A nanobody against the C-terminal helices of a DUF4351 protein

A lone tryptophan sits in the last helix of the target, a DUF4351 domain-containing protein from Nostocaceae. The site around it combines alanines and larger hydrophobic side chains with several carboxylates and the end of the chain.

Target sequence: MTTIILYKFSTLSREEIEAMLGLISEEPRAIREAREQEARSLILRQLNRRVGTIDDELQRQIQALSLEQVEALGEALLDFAAIADLEAWLQT

Starting nanobody: QVQLVETGGGLVQTGGSLRLSCKASGRKSPFHLMGWFRQAPGKERDFVAKIGAIRGKTTYADSVKGRFTISRDNASNMVYLLMNNLKPEDTAVYYCAAATYSPGPGDEPEDYSYWGQGTQVTVSS

This is the structural model for those sequences.
């Protein structure tokens, strides 16, 4: 992906190309990380409404999930009735 | 659309081994449960093994414990069943199954929403 952009700017200096690569890398990573954090925050708020207060250990476990696993948790939490359901889900 | 495709079935002698594979496609999120069931002629579809999505917790039917191993590769969306020390009573059509979360135990066919077409395993004397 990044290599294609470099090809289109063949008249740039080496320093300009390196700066553009750093900027492109930071923006996609930063955007991805922000979206992941927002998804986790939303899921934690929904969990709190469904099953009550989530202690620090359970929050750490949720923060360690991949984005795909967080999305699966979002589907599953619609059927949770108690904190024990979250605890059991995390152990599967 | 979600699709499960099994491979690896065949004819094997008693005491032999087979490895079944199941490719799951059509979904980005991991299935909560993936598993294997089997159906011998004239019998109901019986639970064989299941594996969870978060820690990879495995559960086996008593009849296959110690001989069969279920495993899962999330990067390739594959689930496997390694079957060792096969017996004639293991002869059946083996089905891959997948479920999104439900509160059920995952030991019954009704707990799973997605099914493969099945692959025949025949164990000869």
């Amino acid at each position: 992906m990044t290599t294609i952009i470099l090809y289109k700017f063949s008249t740039l200096s080496r320093e300009e190309i390196e700066a553009m690569l750093g900027l492109i890398s930071e923006e996609p990573r930063a955007i991805r990380e922000a979206r992941e954090q927002e998804a986790r925050s939303l899921i934690l708020r929904q969990l709190n409404r469904r099953v009550g207060t989530i202690d620090d250990e359970l929050q750490r476990q949720i923060q360690a999930l991949s984005l795909e696993q967080v999305e699966a948790l979002g589907e599953a939490l619609l059927d949770f009735a108690a904190i024990a359901d979250l605890e059991a889900w995390l152990q599967t | 659309q979600v699709q499960l495709v099994e491979t690896g079935g065949g004819l094997v002698q008693t005491g032999g081994s087979l490895r079944l594979s199941c490719k799951a496609s059509g979904r980005k999120s991991p299935f909560h449960l993936m598993g294997w069931f089997r159906q011998a002629p004239g019998k109901e579809r019986d639970f064989v093994a299941k594996i969870g999505a978060i820690r990879g917790k495995t559960t086996y039917a008593d009849s296959v414990k110690g001989r069969f191993t279920i495993s899962r590769d999330n990067a390739s969306n594959m689930v496997y069943l390694l079957m060792n020390n096969l017996k004639p009573e293991d002869t059946a059509v083996y089905y891959c199954a997948a479920a999104t979360y439900s509160p059920g135990p995952g030991d019954e066919p009704e707990d799973y929403s997605y099914w493969g077409q099945g692959t025949q395993v025949t164990v000869s004397s």

Numbering is sequential along each chain and follows no antibody scheme. All structures and outcomes here are computed, and none is confirmed by experiment.

At the start, the binder's CDR1 lies along target Glu68, Ala72 and Glu75, CDR2 pairs with the backbone of target Thr92, and CDR3 sets a tyrosine against the target's tryptophan, Trp89. Each variant edits the binder, beginning from the best design so far.

1. Here Ser29Arg/Pro30Tyr/Gly56Ser/Tyr101Phe is examined. Binder Ser29 and Pro30 rest on target Ala72 and Glu68 respectively, Gly56 shares a backbone hydrogen bond with target Thr92, and Tyr101 lies against target Ala76, Asp79, Phe80 and Trp89. Predicted binding is diminished. Tyr30 makes new contacts, but Phe101 leaves target Ala76 and Trp89, backbone pairing with target Thr92 frays, and binder Arg27 loses its salt bridge to target Glu75. These losses probably outweigh the gains.

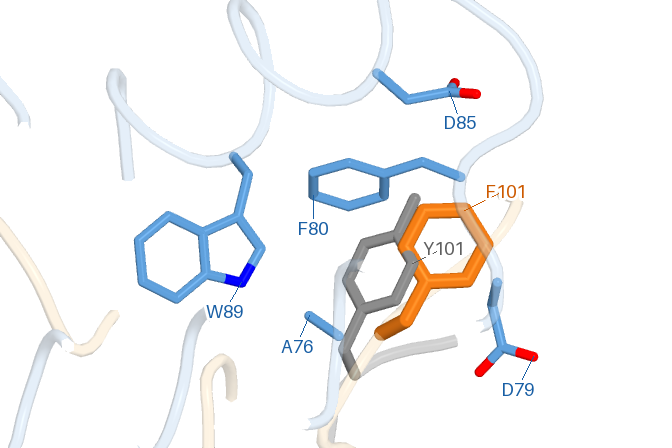
Tyr101Phe, with the old side chain gray, the new one orange, and target Ala76, Asp79, Phe80, Asp85 and Trp89 blue. The close-ups each come from a single predicted structure, whose polar contacts are dashed; the text counts only contacts that most of the models share.

2. Consider Lys28Met/Pro30Asp/Gly56Asp/Tyr101Asn. Binder Lys28 has no steady partner, while the other three meet target Glu68, Thr92 and the patch around Phe80, respectively. Relative to the starting design, predicted affinity is lowered. Asp30 makes no lasting contact, Asp56 and Asn101 only graze the target, and the Arg27 salt bridge goes again. Adding carboxylates near an acidic surface while removing an aromatic ring is a plausible cause.

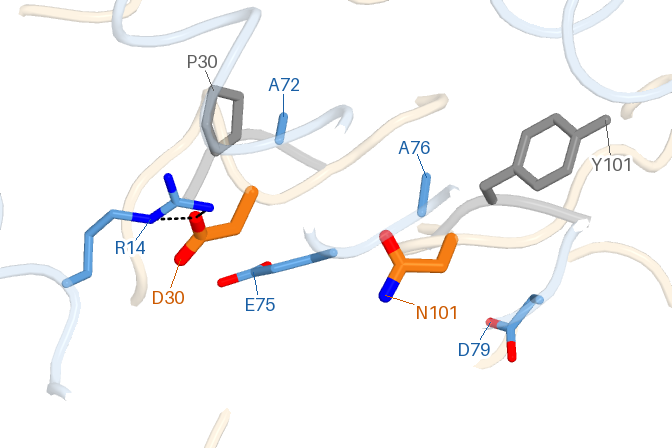
Tyr101Asn and Pro30Asp with target Ala72, Glu75, Ala76 and Asp79, the old binder superposed on the new pose.

3. Ser29Tyr/Ala53His/Ile54Leu/Tyr101Val alters all three loops. Binder Ala53 makes a backbone hydrogen bond to target Gln69, Ile54 nestles against target Gln69, Trp89 and Leu90, and Ser29 and Tyr101 sit as before. The edits are predicted to weaken binding greatly. The binder can no longer be placed reliably, so there are no contacts to explain the loss.

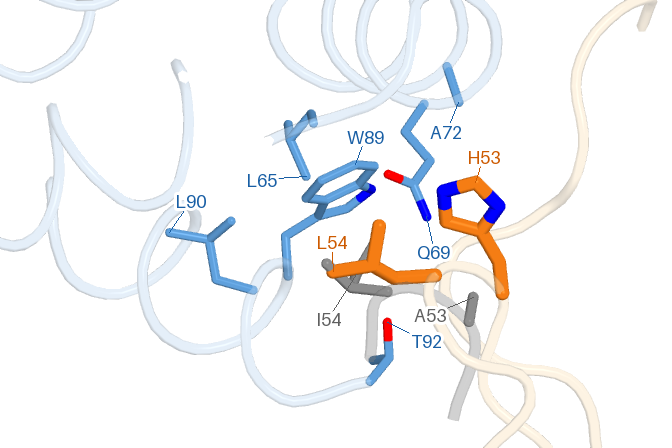
Ile54Leu and Ala53His with target Leu65, Gln69, Ala72, Trp89 and Leu90.

4. Arg55Lys/Ala99Val replaces an arginine that hydrogen-bonds to target Gln91 and the backbone of Leu90, and an alanine with no steady contact. This variant is predicted to bind better, and both edits are carried forward. Lys55 keeps the packing against target Gln91 and the backbone bond to Thr92, binder Ile54 now reaches target Leu65, and Val99 stays off the interface. The arginine's extra hydrogen bonds seem dispensable, though the contacts do not clearly explain the gain.

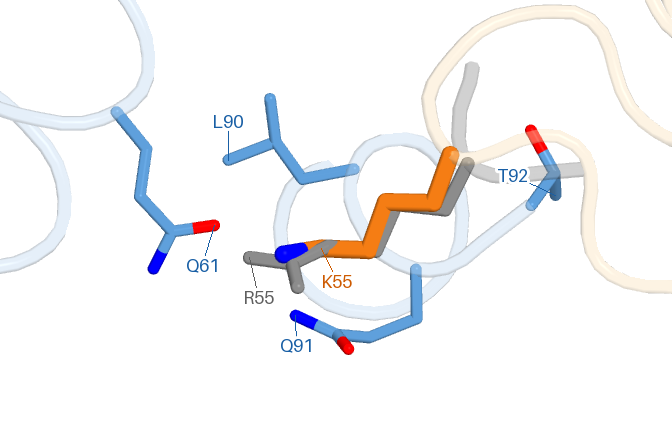
Arg55Lys with target Gln61, Leu90, Gln91 and Thr92.

5. Next is Arg27His/His32Met/Ile54Val/Lys57Thr. Binder Arg27 pairs with target Glu75, His32 touches target Trp89 and Thr92, Ile54 contacts target Leu65, Gln69, Trp89 and Leu90, and Lys57 leans on target Thr92. The modelled grip is tighter than before, making this the best design so far. His27 hydrogen-bonds to target Glu75, and Met32 stays on target Trp89. Val54 still touches target Trp89 and Leu90 and adds a backbone bond to Gln69, while Thr57 bonds to the backbone of target Gln91. Binder Tyr101 leaves target Trp89 but gains a hydrogen bond to Asp85. Smaller CDR2 side chains may let the loop seat more closely, although no edit is isolated.

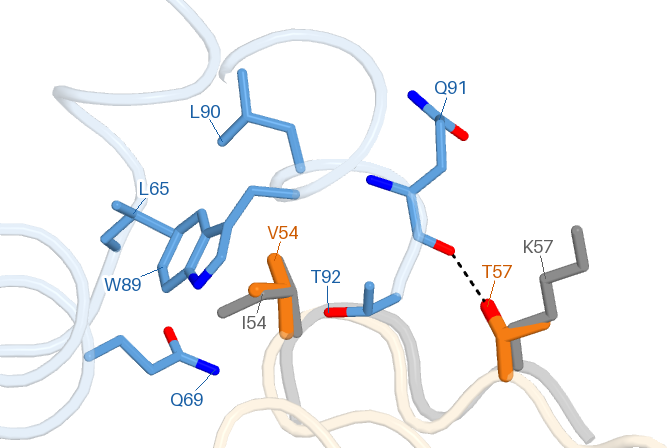
Ile54Val and Lys57Thr with target Gln69, Trp89, Leu90, Gln91 and Thr92.

6. Here the edits are Ser29Asn/Lys55Arg/Thr100Pro/Tyr101Ile. Binder Ser29, Lys55 and Tyr101 now hydrogen-bond to target Glu75, Gln91 and Asp85 respectively, and Thr100 brushes target Glu75 and Ala76. Predicted binding is sharply diminished, and no dependable arrangement of the complex emerges. Proline may distort CDR3, and isoleucine offers neither the ring nor the hydroxyl of tyrosine.

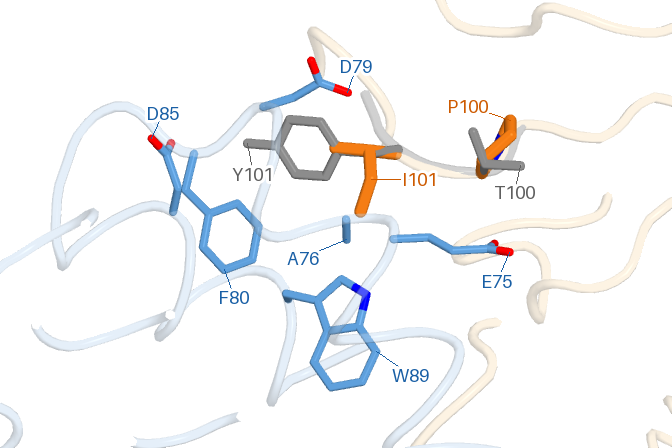
Tyr101Ile and Thr100Pro, superposed on the earlier pose, with target Glu75, Ala76, Asp79, Phe80 and Asp85.

7. Consider Gly52Leu/Lys55Arg/Thr57Val/Tyr101Ser. Binder Gly52 just reaches target Thr92, Lys55 and Thr57 bond to target Gln91, and Tyr101 covers target Ala76, Asp79 and Phe80. Against the best design so far, computed affinity is much lower, and the binding mode is uncertain. Valine lacks the threonine hydroxyl, serine cannot span the tyrosine's patch, and leucine may crowd CDR2. Any of these could contribute.

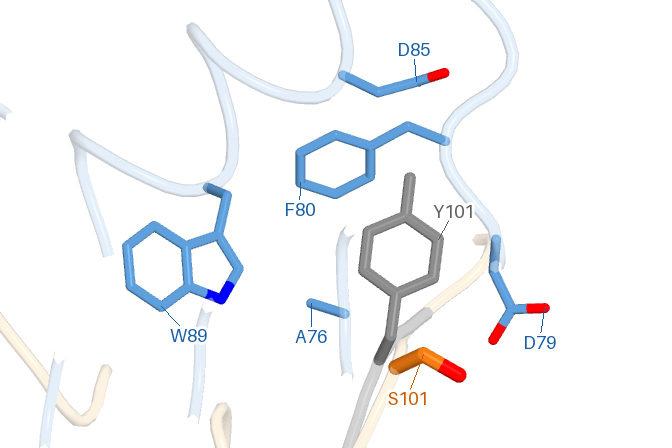
Tyr101Ser, superposed on the earlier pose, with target Ala76, Asp79, Phe80, Asp85 and Trp89.

8. Ser29Pro/Val54Pro replaces a serine touching target Glu71, Ala72 and Glu75, and a valine making backbone bonds to target Gln69 and Thr92. The pair is predicted to weaken binding severely, leaving no trustworthy placement. Proline has no amide hydrogen and restricts the backbone, so it probably suits the pairing at binder position 54 poorly, though the CDR1 edit may also matter.

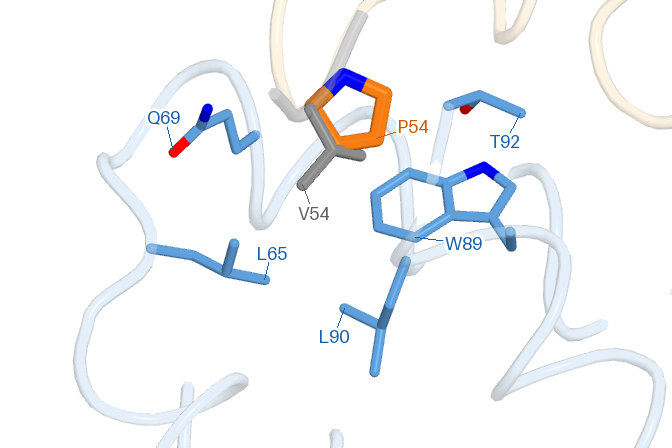
Val54Pro with target Leu65, Gln69, Trp89, Leu90 and Thr92.

9. Gly56Ala/Tyr101Asn changes the glycine paired with target Thr92 and the tyrosine that covers target Ala76, Asp79 and Phe80 and bonds to Asp85. This variant is expected to bind far worse. Ala56 preserves the backbone bond, but Asn101 retains only target Ala76, and binder Lys55 loses its hydrogen bond to target Gln91. The missing tyrosine looks the likelier cause, although the added methyl may have its own cost.

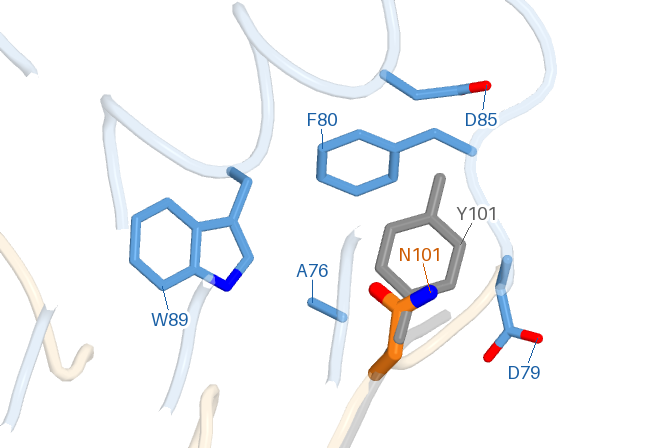
Tyr101Asn with target Ala76, Asp79, Phe80, Asp85 and Trp89.

10. Leu33Val/Gly52Asp/Ala53Gly/Gly56Leu centres on the target's terminus. Binder Leu33, Gly56 and, faintly, Gly52 contact target Thr92, while Ala53 bonds to target Gln69. The predicted grip is far looser than before, with no convincing docked position. Tyr101 is still present and evidently cannot anchor the binder alone. Larger residues at the two glycines may disturb the shape of CDR2.

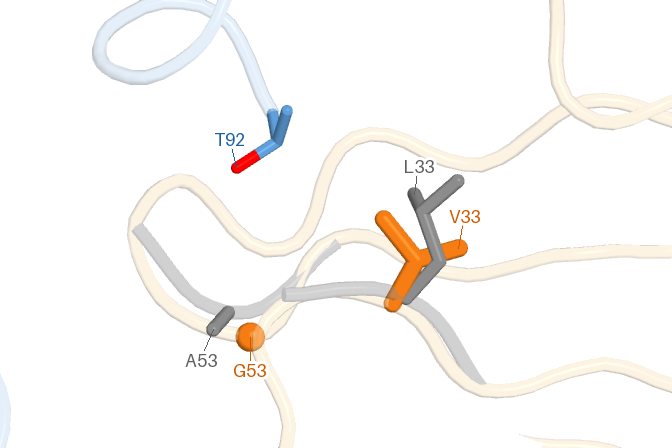
Ala53Gly and Leu33Val, superposed on the earlier pose, with target Thr92.

11. Here Pro30Tyr/Tyr101Arg is examined, replacing the proline on target Glu68 and the tyrosine on target Ala76, Asp79 and Phe80. Modelled binding is greatly diminished. Tyr30 spreads over target Glu68, Gln69 and Ala72, and Arg101 forms a salt bridge with target Asp79 but gives up the rest of its patch. Binder His27 and Ser29 also lose contacts. A charge pair seems a poor exchange for the ring's packing, and the bulkier Tyr30 may displace its neighbours.

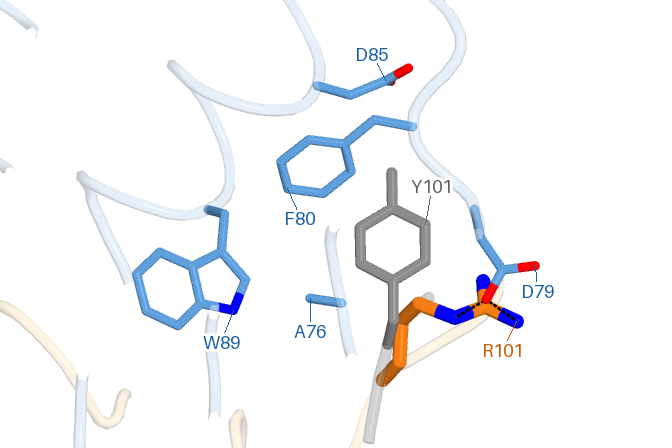
Tyr101Arg with target Ala76, Asp79, Phe80, Asp85 and Trp89.

12. Consider His27Arg/Met32Gly/Ala53Ile/Thr100Asp. Binder His27 bonds to target Glu75, Met32 rests on target Trp89, Ala53 offers only its backbone bond to target Gln69, and Thr100 skims target Glu75 and Ala76. Predicted affinity is raised, and all four edits are kept. Arg27 restores the salt bridge. Gly32 hardly reaches the target, but Ile53 now fits against target Gln69, Ala72 and Trp89, perhaps using room the methionine vacates. Asp100 makes a backbone hydrogen bond to target Trp89, which binder Tyr101 also touches again. Better enclosure of the tryptophan plausibly outweighs the repulsion between Asp100 and nearby target Glu75.

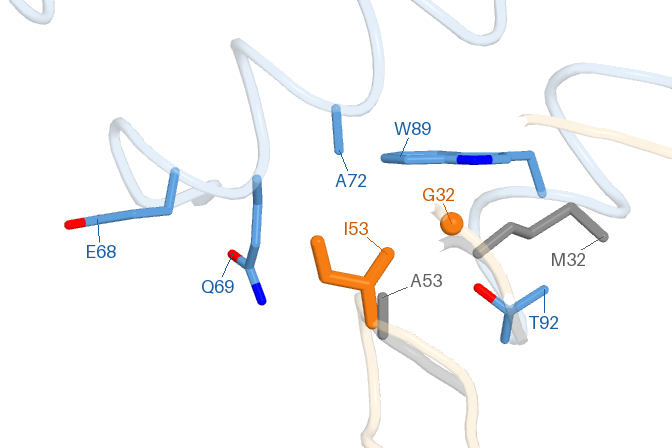
Ala53Ile and Met32Gly with target Glu68, Gln69, Ala72, Trp89 and Thr92.

13. Gly52Ser/Val54Ile/Lys55Phe/Tyr101Phe comes next. Binder Gly52 grazes target Thr92, Val54 sits on target Trp89 and Leu90, and Lys55 and Tyr101 hydrogen-bond to target Gln91 and Asp85 respectively. The computed effect is to weaken binding greatly, and the binder's position is unresolved. Phenylalanine cannot make the tyrosine's hydroxyl bond, but with three CDR2 edits alongside it, that is only one candidate explanation.

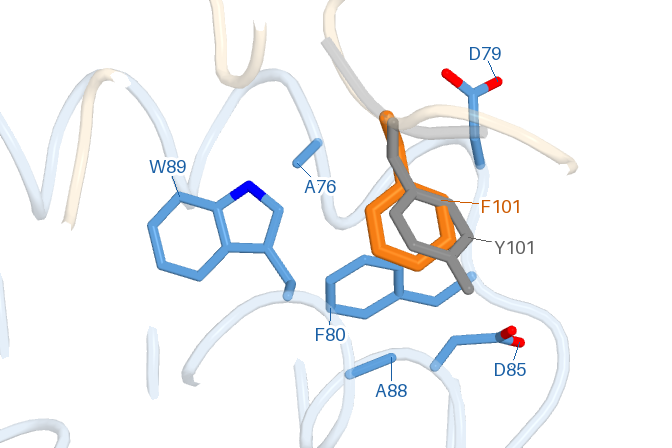
Tyr101Phe, superposed on the earlier pose, with target Ala76, Asp79, Phe80, Asp85, Ala88 and Trp89.

14. Gly52Arg/Val54Ile/Lys55Gln/Asp100Val changes the same three CDR2 residues along the target's tail, plus the aspartate lying against target Glu75 and Ala76. This variant is predicted to bind far worse, and it yields no reliable complex to inspect. Every variant that replaces binder Gly52 fares this way, suggesting little room there, although that edit never comes alone.

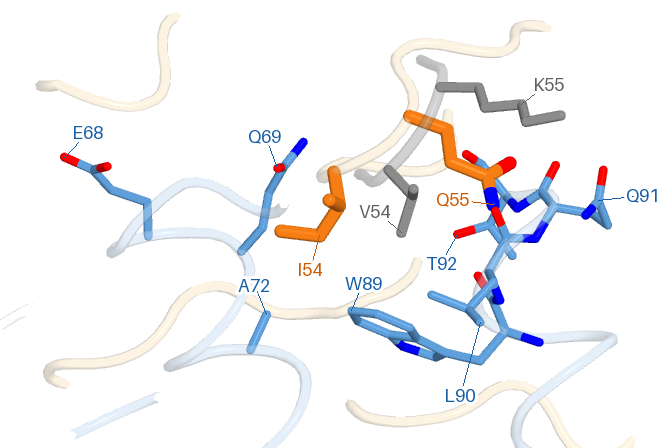
Val54Ile and Lys55Gln, superposed on the earlier pose, with target Gln69, Trp89, Leu90, Gln91 and Thr92.

15. Ile53Ala/Val54Ile/Lys55Arg/Asp100Thr returns four positions to their starting residues. Binder Ile53, Val54 and Asp100 all engage target Trp89, and Lys55 holds target Gln91. The modelled grip is much looser than before. Ile54 and Arg55 keep their positions' contacts and even add to them, but Ala53 retains only the backbone bond to target Gln69. Thr100 bonds to target Asp79 in place of Trp89, and binder Tyr101 loses its contact with that aspartate. With glycine at binder position 32, shrinking Ile53 probably leaves the tryptophan poorly covered.

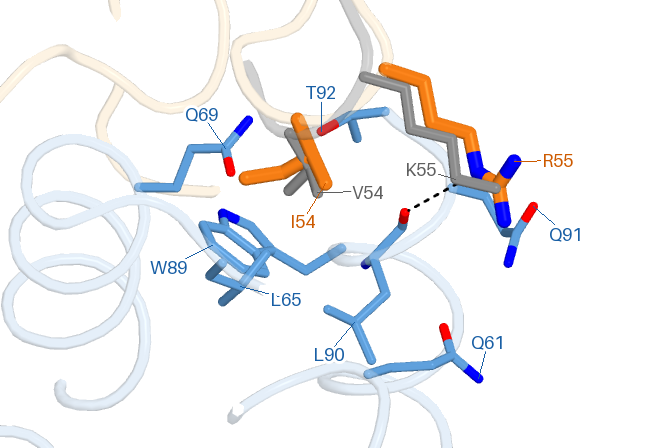
Val54Ile and Lys55Arg with target Leu65, Gln69, Trp89, Leu90, Gln91 and Thr92.

16. Here Ser29Ile/Val54Asp is examined. Binder Ser29 touches target Glu71 and hydrogen-bonds to Glu75, while Val54 lies against target Trp89 and Leu90. Predicted binding is strongly diminished, with no well-defined docking. Burying a carboxylate against hydrophobic side chains is likely to be costly, and isoleucine lacks the serine's hydroxyl.

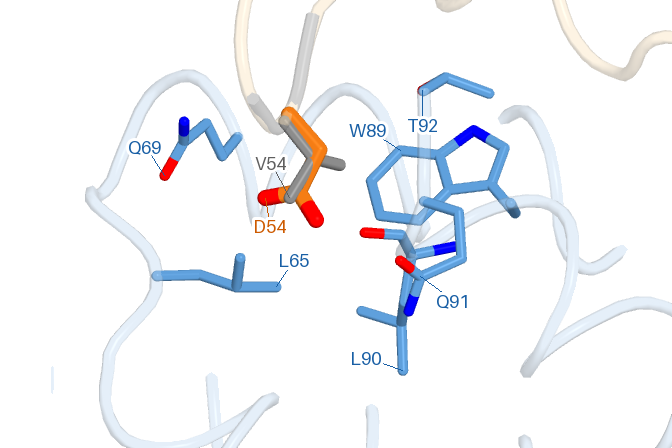
Val54Asp, superposed on the earlier pose, with target Leu65, Gln69, Trp89 and Leu90.

The best design overall is variant 12, which is predicted to bind far better than the start. It carries His32Gly/Ala53Ile/Ile54Val/Arg55Lys/Lys57Thr/Ala99Val/Thr100Asp, with binder position 27 back at arginine.

Final nanobody: QVQLVETGGGLVQTGGSLRLSCKASGRKSPFGLMGWFRQAPGKERDFVAKIGIVKGTTTYADSVKGRFTISRDNASNMVYLLMNNLKPEDTAVYYCAAVDYSPGPGDEPEDYSYWGQGTQVTVSS

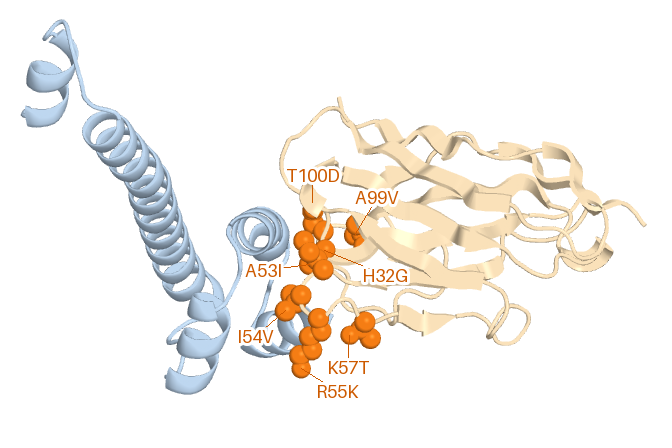
The whole final complex, with the target pale blue, the binder pale orange, and side chains that differ from the start as orange spheres.

The predictions favor a binder that surrounds target Trp89 and pairs with the backbone at the end of the chain. In CDR2, that means branched hydrophobic residues, Ile53 and Val54, followed by Lys55 and Gly56 to continue the pairing with target Thr92, and Thr57 to bond to target Gln91. In CDR3, Asp100 contributes a backbone bond to the tryptophan, while Tyr101 supplies both a ring for the patch around target Phe80 and a hydroxyl for target Asp85. In CDR1, they favor a positive Arg27 and a small polar Ser29 facing target Glu75, with a compact Pro30 on target Glu68.

The predictions argue against replacing binder Tyr101, even with phenylalanine, adding side chains at Gly52 or Gly56, putting proline or aspartate at position 54, or leaving positions 32 and 53 both small. Because every variant combines edits, these preferences are inferences from recurring patterns, and they are best supported at the tyrosine and the two CDR2 glycines.